The target was MqsR, the mRNA-cleaving toxin of a bacterial toxin-antitoxin pair.

Target sequence: MEKNTPHYDLAVIKADVRRLGSKAFTSTAKNDGQILGLNIEEMLTVIFELQGRMLYKSMTTYADHRVWQDVYHINSFGLEIYIKVTYRPGGGPPIISFKEKSQ

Starting 90-residue minibinder: MKTLIFRKKVPLINLKGEPDIAAVNVFRDTNDKNKLSVRLFSYSVGMVEVPVTPGNVADVLEKALKKYFGKVKPKTMKKAKAEVAAKANQ

Folding the sequences together gives this model.
Amino acid sequence: MEKNTPHYDLAVIKADVRRLGSKAFTSTAKNDGQILGLNIEEMLTVIFELQGRMLYKSMTTYADHRVWQDVYHINSFGLEIYIKVTYRPGGGPPIISFKEKSQ
Amino acid sequence: MKTLIFRKKVPLINLKGEPDIAAVNVFRDTNDKNKLSVRLFSYSVGMVEVPVTPGNVADVLEKALKKYFGKVKPKTMKKAKAEVAAKANQ
């Protein structure tokens, strides 16, 4: 399923990331950001720069059509960046993907 | 704030003698065009950052790759140095 409106509140995402700091990113997300040349503090800056107009699409996961993923595209640091945010249905911290926007 | 001015993935033989790739990213400070940084990354090494200027970026890139990441073929190094110097002087 897909929609052009956010499933998760961006203000809530930013509040959770502010609370978590570097723990907001998986090892995979940290490595992908560092391949782009960004350190963790700069990756956090990109999250806090997100705006609603940057939402590309919201869609359900392959594994579970009840779990939504919000995808943002942002230009920052001279980079085109893809950010995906998912929350587990049972709660807990956000799961964030951070990588170069592919073509 | 800073902006990316140069990116290249550089194949090399790492310090353990294995084939590897270093991600090379060079950023320019948005408020000082002569203030650059070279950021190098590989999974085996992690991130290495060195402050540079347009005048020394090519030489510093070569020294940092050799010191921390490994051996780059001379032709590949020569090309990377020429390319980064050109971008740094734009």
């Amino acid at each position: 399923m897909e929609k052009n409106t956010p499933h998760y509140d961006l203000a809530v995402i930013k509040a959770d990331v502010r609370r978590l700091g570097s723990k907001a990113f998986t090892s995979t997300a940290k490595n992908d950001g560092q391949i782009l040349g960004l350190n963790i503090e700069e990756m956090l800056t990109v999250i806090f720069e997100l705006q609603g107009r940057m939402l590309y699409k919201s869609m359900t996961t392959y594994a579970d059509h009840r779990v939504w993923q919000d995808v943002y595209h942002i230009n920052s640091f001279g980079l085109e960046i893809y950010i995906k945010v998912t929350y587990r249905p049972g709660g807990g911290p956000p799961i964030i993907s951070f990588k170069e926007k592919s073509q | 704030m800073k902006t990316l001015i140069f990116r290249k993935k550089v194949p090399l033989i790492n310090l353990k003698g294995e084939p590897d790739i270093a991600a090379v990213n060079v950023f320019r400070d948005t408020n000082d065009k002569n203030k650059l940084s070279v950021r190098l990354f590989s999974y085996s090494v992690g991130m290495v950052e060195v402050p540079v200027t347009p005048g020394n970026v090519a030489d510093v890139l070569e020294k940092a790759l050799k010191k921390y990441f490994g051996k780059v073929k001379p032709k590949t190094m020569k090309k990377a140095k020429a390319e980064v110097a050109a971008k740094a002087n734009q």

The site on MqsR comprised a helix carrying Asn31, Gln34, Ile35 and Leu36, the following Gly37 to Asn39 loop, and nearby Glu42, Phe77, Gly78, Leu79 and Glu100. The binder faced it mainly with four strands.

All structures and effects here were computed, with each verdict resting on a predicted interface and none on an experiment. Each variant was compared with its parent, the best design up to that point.

## Variant 1: position 27

Changing phenylalanine 27 to histidine, in the binder's second strand, came out far behind in the prediction. Phe27 had rested against target Gly37 and Leu38, whereas histidine kept only Gly37, and binder Lys2, Leu4 and Met47 also lost contacts. The smaller, more polar ring probably covered the leucine poorly. The parent was kept.

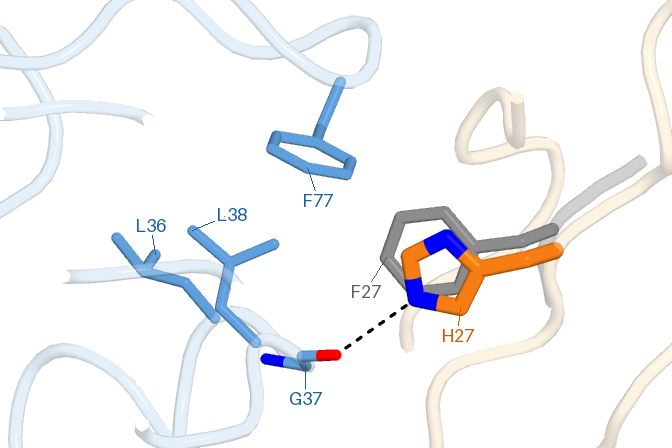
Phenylalanine 27 to histidine, with the old side chain gray, the new one orange, and target Leu36, Gly37, Leu38 and Phe77 blue. Only one of the repeated predictions is pictured each time, with dashes for its possible hydrogen bonds; only those that persist from model to model count as bonds in the text.

## Variant 2: position 7

Arginine 7 to lysine, in the first strand, came out ahead and became the parent. Lysine preserved the salt bridge to target Glu100 but gave up arginine's hydrogen bond to the Leu36 backbone, while binder Leu4 lost touch with target Gly78. These losses did not explain the improvement.

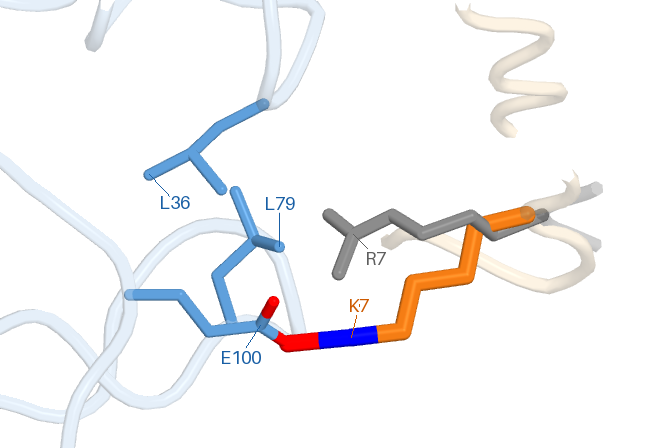
Arginine 7 to lysine, near target Leu36, Leu79 and Glu100.

## Variant 3: positions 2 and 52

Lysine 2 to leucine in the first strand, with valine 52 to alanine in the fourth, came out ahead, and both were carried forward. Leu2 gave up a salt bridge to target Glu42 but stayed against Phe77, a plausible partner for a hydrophobic side chain. Binder Leu4 regained target Gly78, and binder Asn25 reached Leu36. Position 52 made no lasting contact in either form, but neither substitution could be credited alone.

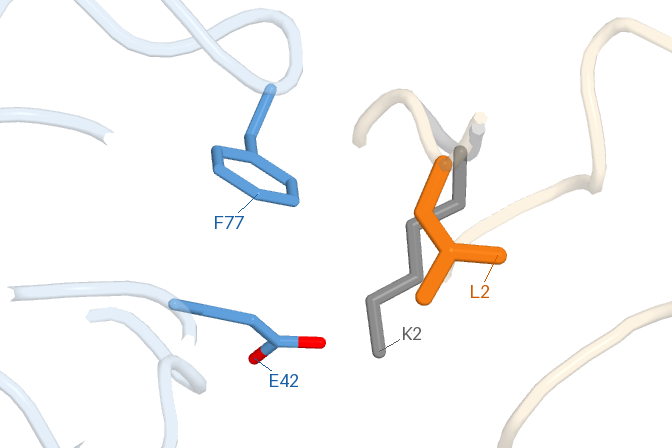
Lysine 2 to leucine, beside target Glu42 and Phe77.

## Variant 4: position 47

The prediction put methionine 47 to leucine, in the fourth strand, ahead, making this the new parent. Leucine retained the contacts with target Gln34 and Gly37 and added Asn39. Binder Glu49 now touched and hydrogen-bonded to Asn39, and binder Arg39 settled against Gly37, although Leu4 lost target Leu79. The shorter, branched side chain may have let the sheet sit more snugly against the target loop.

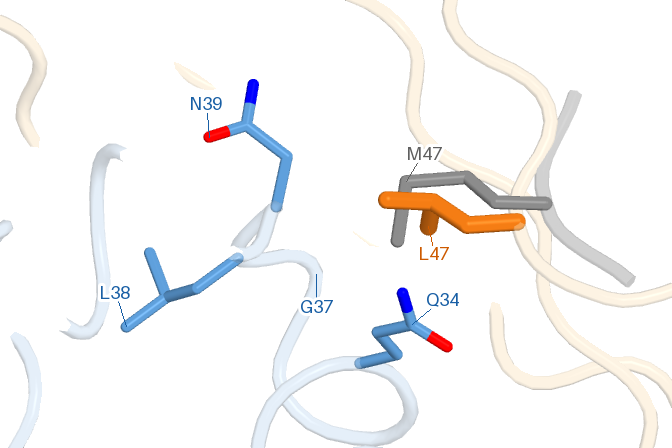
Methionine 47 to leucine, with target Gln34, Gly37, Leu38 and Asn39.

## Variant 5: positions 41 and 49

Phenylalanine 41 to valine in the third strand, combined with glutamate 49 to proline in the fourth, fell far behind. In the parent, Phe41 lay across target Asn31, Gln34 and Ile35, while Glu49 engaged Asn39. The variant could not be placed reliably on the target, so its contacts were unknown. Losing the broad ring or putting proline in a strand could each have been responsible.

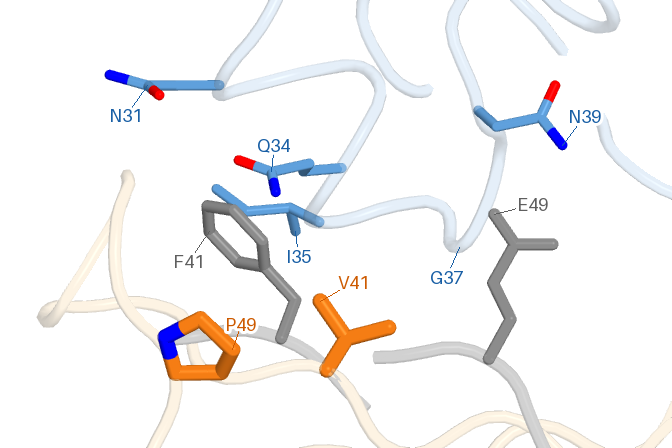
Phenylalanine 41 to valine and glutamate 49 to proline, with target Asn31, Gln34, Ile35 and Asn39.

## Variant 6: position 49

On its own, glutamate 49 to proline came out level with the parent and was not adopted. The hydrogen bond and other contact with target Asn39 disappeared at no evident cost. That pointed to Val41, alone or combined with proline, as the likely problem in the previous variant.

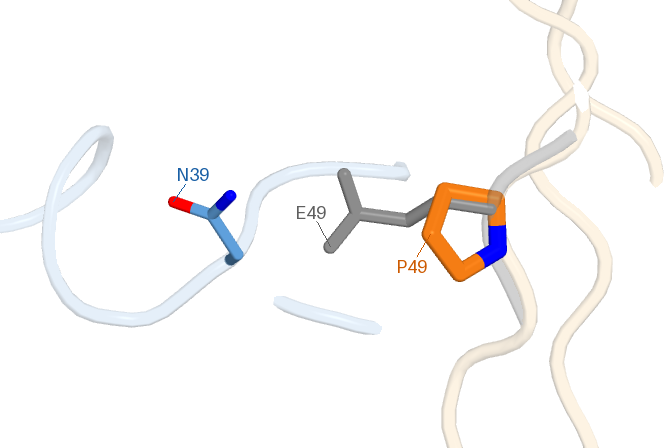
Glutamate 49 to proline, near target Asn39.

## Variant 7: positions 23 and 39

Alanine 23 to isoleucine in the second strand and arginine 39 to lysine in the third together tied with the parent, which stayed. Isoleucine turned a glancing contact with target Ile35 into a fuller one. Lysine reproduced arginine's hydrogen bond to the target Gly37 backbone and its salt bridge to Glu42. Any benefit may have been offset, since binder Glu49 came near the similarly charged Glu42, and binder Asn25 and Leu47 lost some packing.

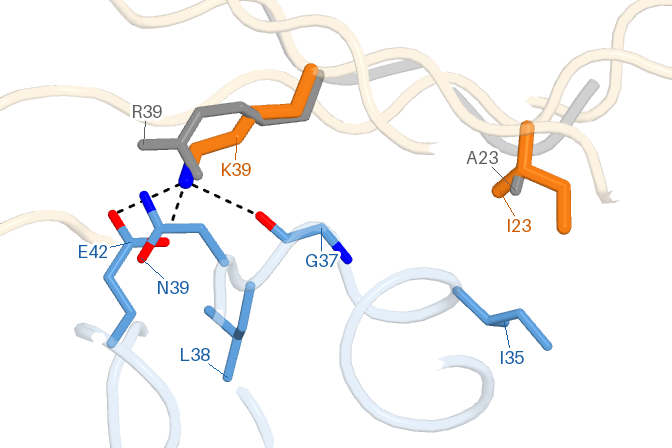
Arginine 39 to lysine and alanine 23 to isoleucine, with target Ile35, Gly37 and Glu42.

## Variant 8: position 41

Phenylalanine 41 to methionine came out behind. Methionine still reached target Gln34 and Ile35 but missed Asn31, and binder Glu49 no longer lay against target Asn39. Hydrophobicity alone seemed insufficient here, perhaps because a flexible chain covered less of the helix than a flat ring.

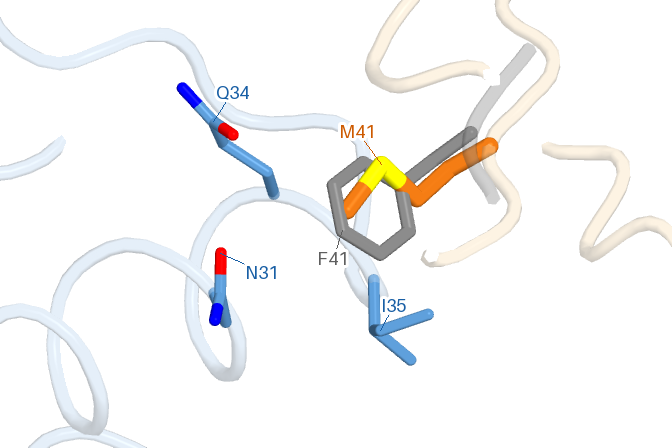
Phenylalanine 41 to methionine, beside target Asn31, Gln34 and Ile35.

## Variant 9: positions 41 and 49

Pairing phenylalanine 41 to tryptophan with glutamate 49 to tyrosine left the design behind its parent. Tryptophan kept the helix contacts and added a hydrogen bond to target Gln34, while tyrosine maintained the interactions with Asn39. However, binder Leu47 lost its contact with Gln34. The bulkier residues may have crowded that leucine, though their effects could not be separated.

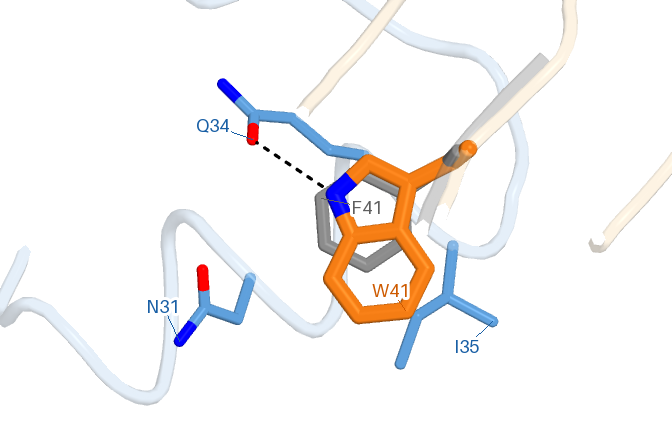
Phenylalanine 41 to tryptophan, with target Asn31, Gln34 and Ile35.

## Variant 10: positions 2 and 41

Leucine 2 to arginine together with phenylalanine 41 to asparagine came out far behind. The parent's residues had touched target Phe77 and the helix, respectively, but no dependable arrangement emerged for the variant. A small polar residue at 41 was the natural suspect given the earlier results, although arginine could have contributed.

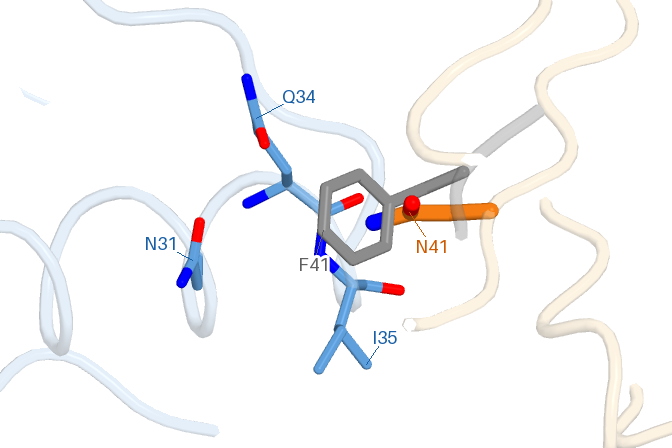
Phenylalanine 41 to asparagine, with target Asn31, Gln34 and Ile35.

## Variant 11: positions 7 and 41

With lysine 7 to methionine and phenylalanine 41 to methionine, the design landed behind in the prediction. Uncharged Met7 lost the salt bridge and only grazed target Leu36, Leu79 and Glu100, while Met41 again missed Asn31. Binder Leu4 regained Leu79, and Glu49 loosened from target Asn39. Because Met41 had already trailed alone, the cost of removing the salt bridge remained unclear.

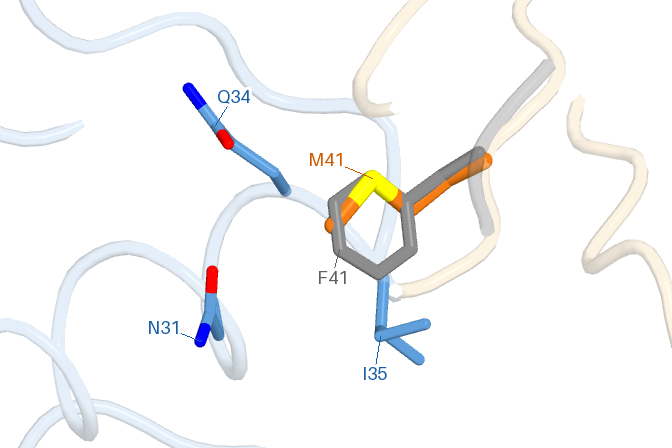
Phenylalanine 41 to methionine in this variant, near target Asn31, Gln34 and Ile35.

## Variant 12: position 4

Leucine 4 to serine, in the first strand, came out about even and was not kept. The backbone hydrogen bond to target Phe77 survived, while the residue's other contact moved from Gly78 to Leu79. Elsewhere, binder Ala23 closed on target Ile35 and Glu49 eased away from Asn39. A bond between backbones needs no particular side chain, which probably explained the tolerance.

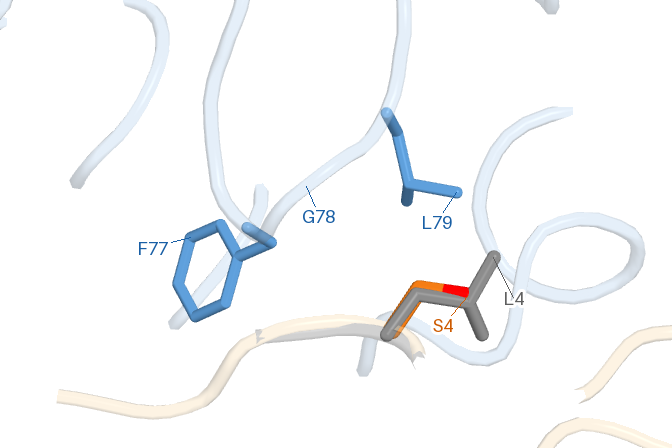
Leucine 4 to serine, alongside target Phe77, Gly78 and Leu79.

## Variant 13: position 2

Changing leucine 2 to tyrosine left the prediction essentially unchanged, so leucine stayed. Both side chains leaned on target Phe77. The aromatic ring found no additional partner, suggesting that leucine already supplied enough nonpolar surface.

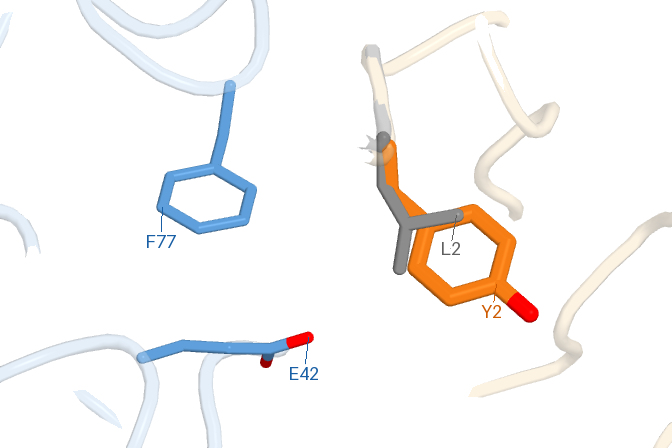
Leucine 2 to tyrosine, near target Glu42 and Phe77.

## Variant 14: position 41

Phenylalanine 41 to tyrosine finished level with the parent, which was retained. Tyrosine covered target Asn31, Gln34 and Ile35 as before and added a hydrogen bond to Asn31. The shared ring shape appeared to matter more than the new bond, perhaps because polar groups must give up bonds to water to pair with each other.

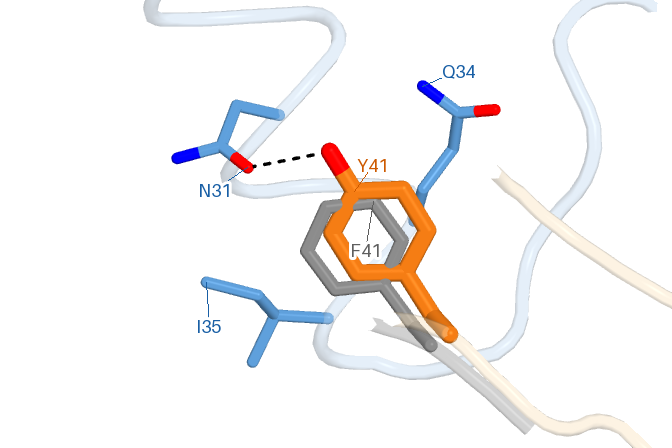
Phenylalanine 41 to tyrosine, beside target Asn31, Gln34 and Ile35.

## Variant 15: positions 3 and 27

Threonine 3 to alanine in the first strand, plus phenylalanine 27 to glutamine, came out far behind. In the parent, Thr3 only brushed target Phe77 and Gly78, whereas Phe27 sat against Gly37, Leu38 and, by this stage, Leu79. The variant's placement was too uncertain to interpret. Loss of the hydrophobic ring was the likelier cause, consistent with the histidine result, but Ala3 was never tested alone.

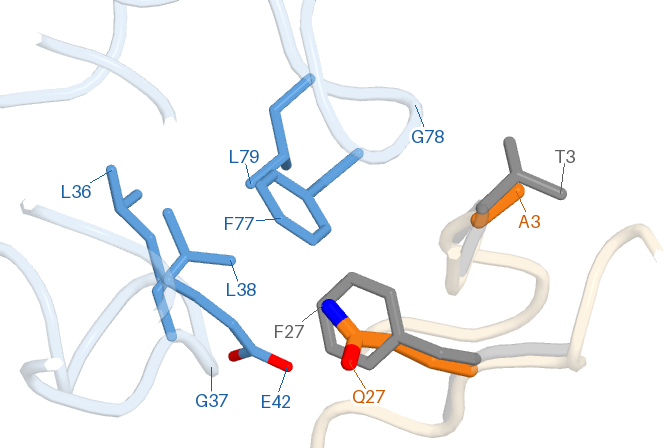
Phenylalanine 27 to glutamine and threonine 3 to alanine, with target Gly37, Leu38, Phe77, Gly78 and Leu79.

## Variant 16: position 43

Tyrosine 43 to phenylalanine, in a binder loop, came out neither ahead nor behind and was not adopted. Either ring rested on target Asn31, so the hydroxyl appeared dispensable.

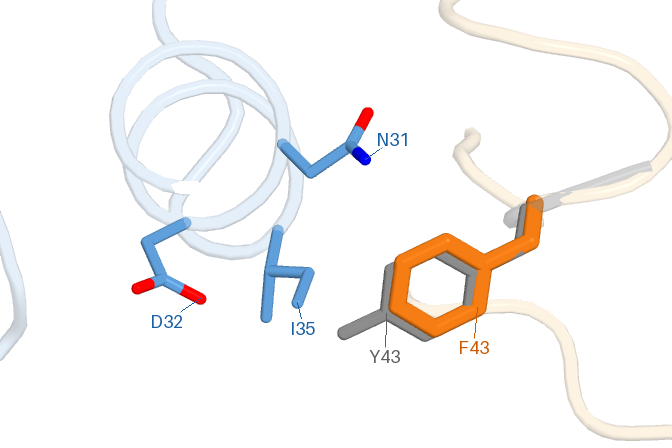
Tyrosine 43 to phenylalanine, near target Asn31, Asp32 and Ile35.

## What the predictions favored

The best design overall was variant 4, which came out far ahead of the start in the prediction. It carried lysine 2 to leucine, arginine 7 to lysine, methionine 47 to leucine and valine 52 to alanine.

Final sequence: MLTLIFKKKVPLINLKGEPDIAAVNVFRDTNDKNKLSVRLFSYSVGLVEVPATPGNVADVLEKALKKYFGKVKPKTMKKAKAEVAAKANQ

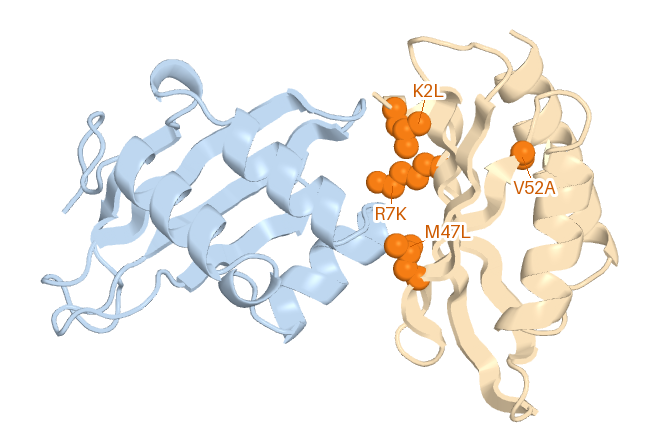
The whole final complex, with the target pale blue, the binder pale orange and side chains that differ from the start as orange spheres.

Above all, the predictions favored aromatic rings at binder positions 27 and 41. Phenylalanine suited position 27, against target Gly37, Leu38 and Leu79, and either phenylalanine or tyrosine suited position 41, across Asn31, Gln34 and Ile35. Leucine was preferred to methionine at 47, beside the target loop, and lysine to arginine at 7, opposite Glu100.

Around these, the favored designs had leucine or tyrosine at 2 against target Phe77, a backbone hydrogen bond from position 4 to the same residue, and a positive charge at 39 facing Glu42, though removing that charge was never tried. Positions 4, 43 and 49 each tolerated a side-chain change.

The choices to avoid were polar replacements at 27 and small or flexible side chains at 41, with tryptophan there also doubtful. Covering the target's helix and loop with well-fitting nonpolar surface seemed to count for more in predicted binding than adding hydrogen bonds.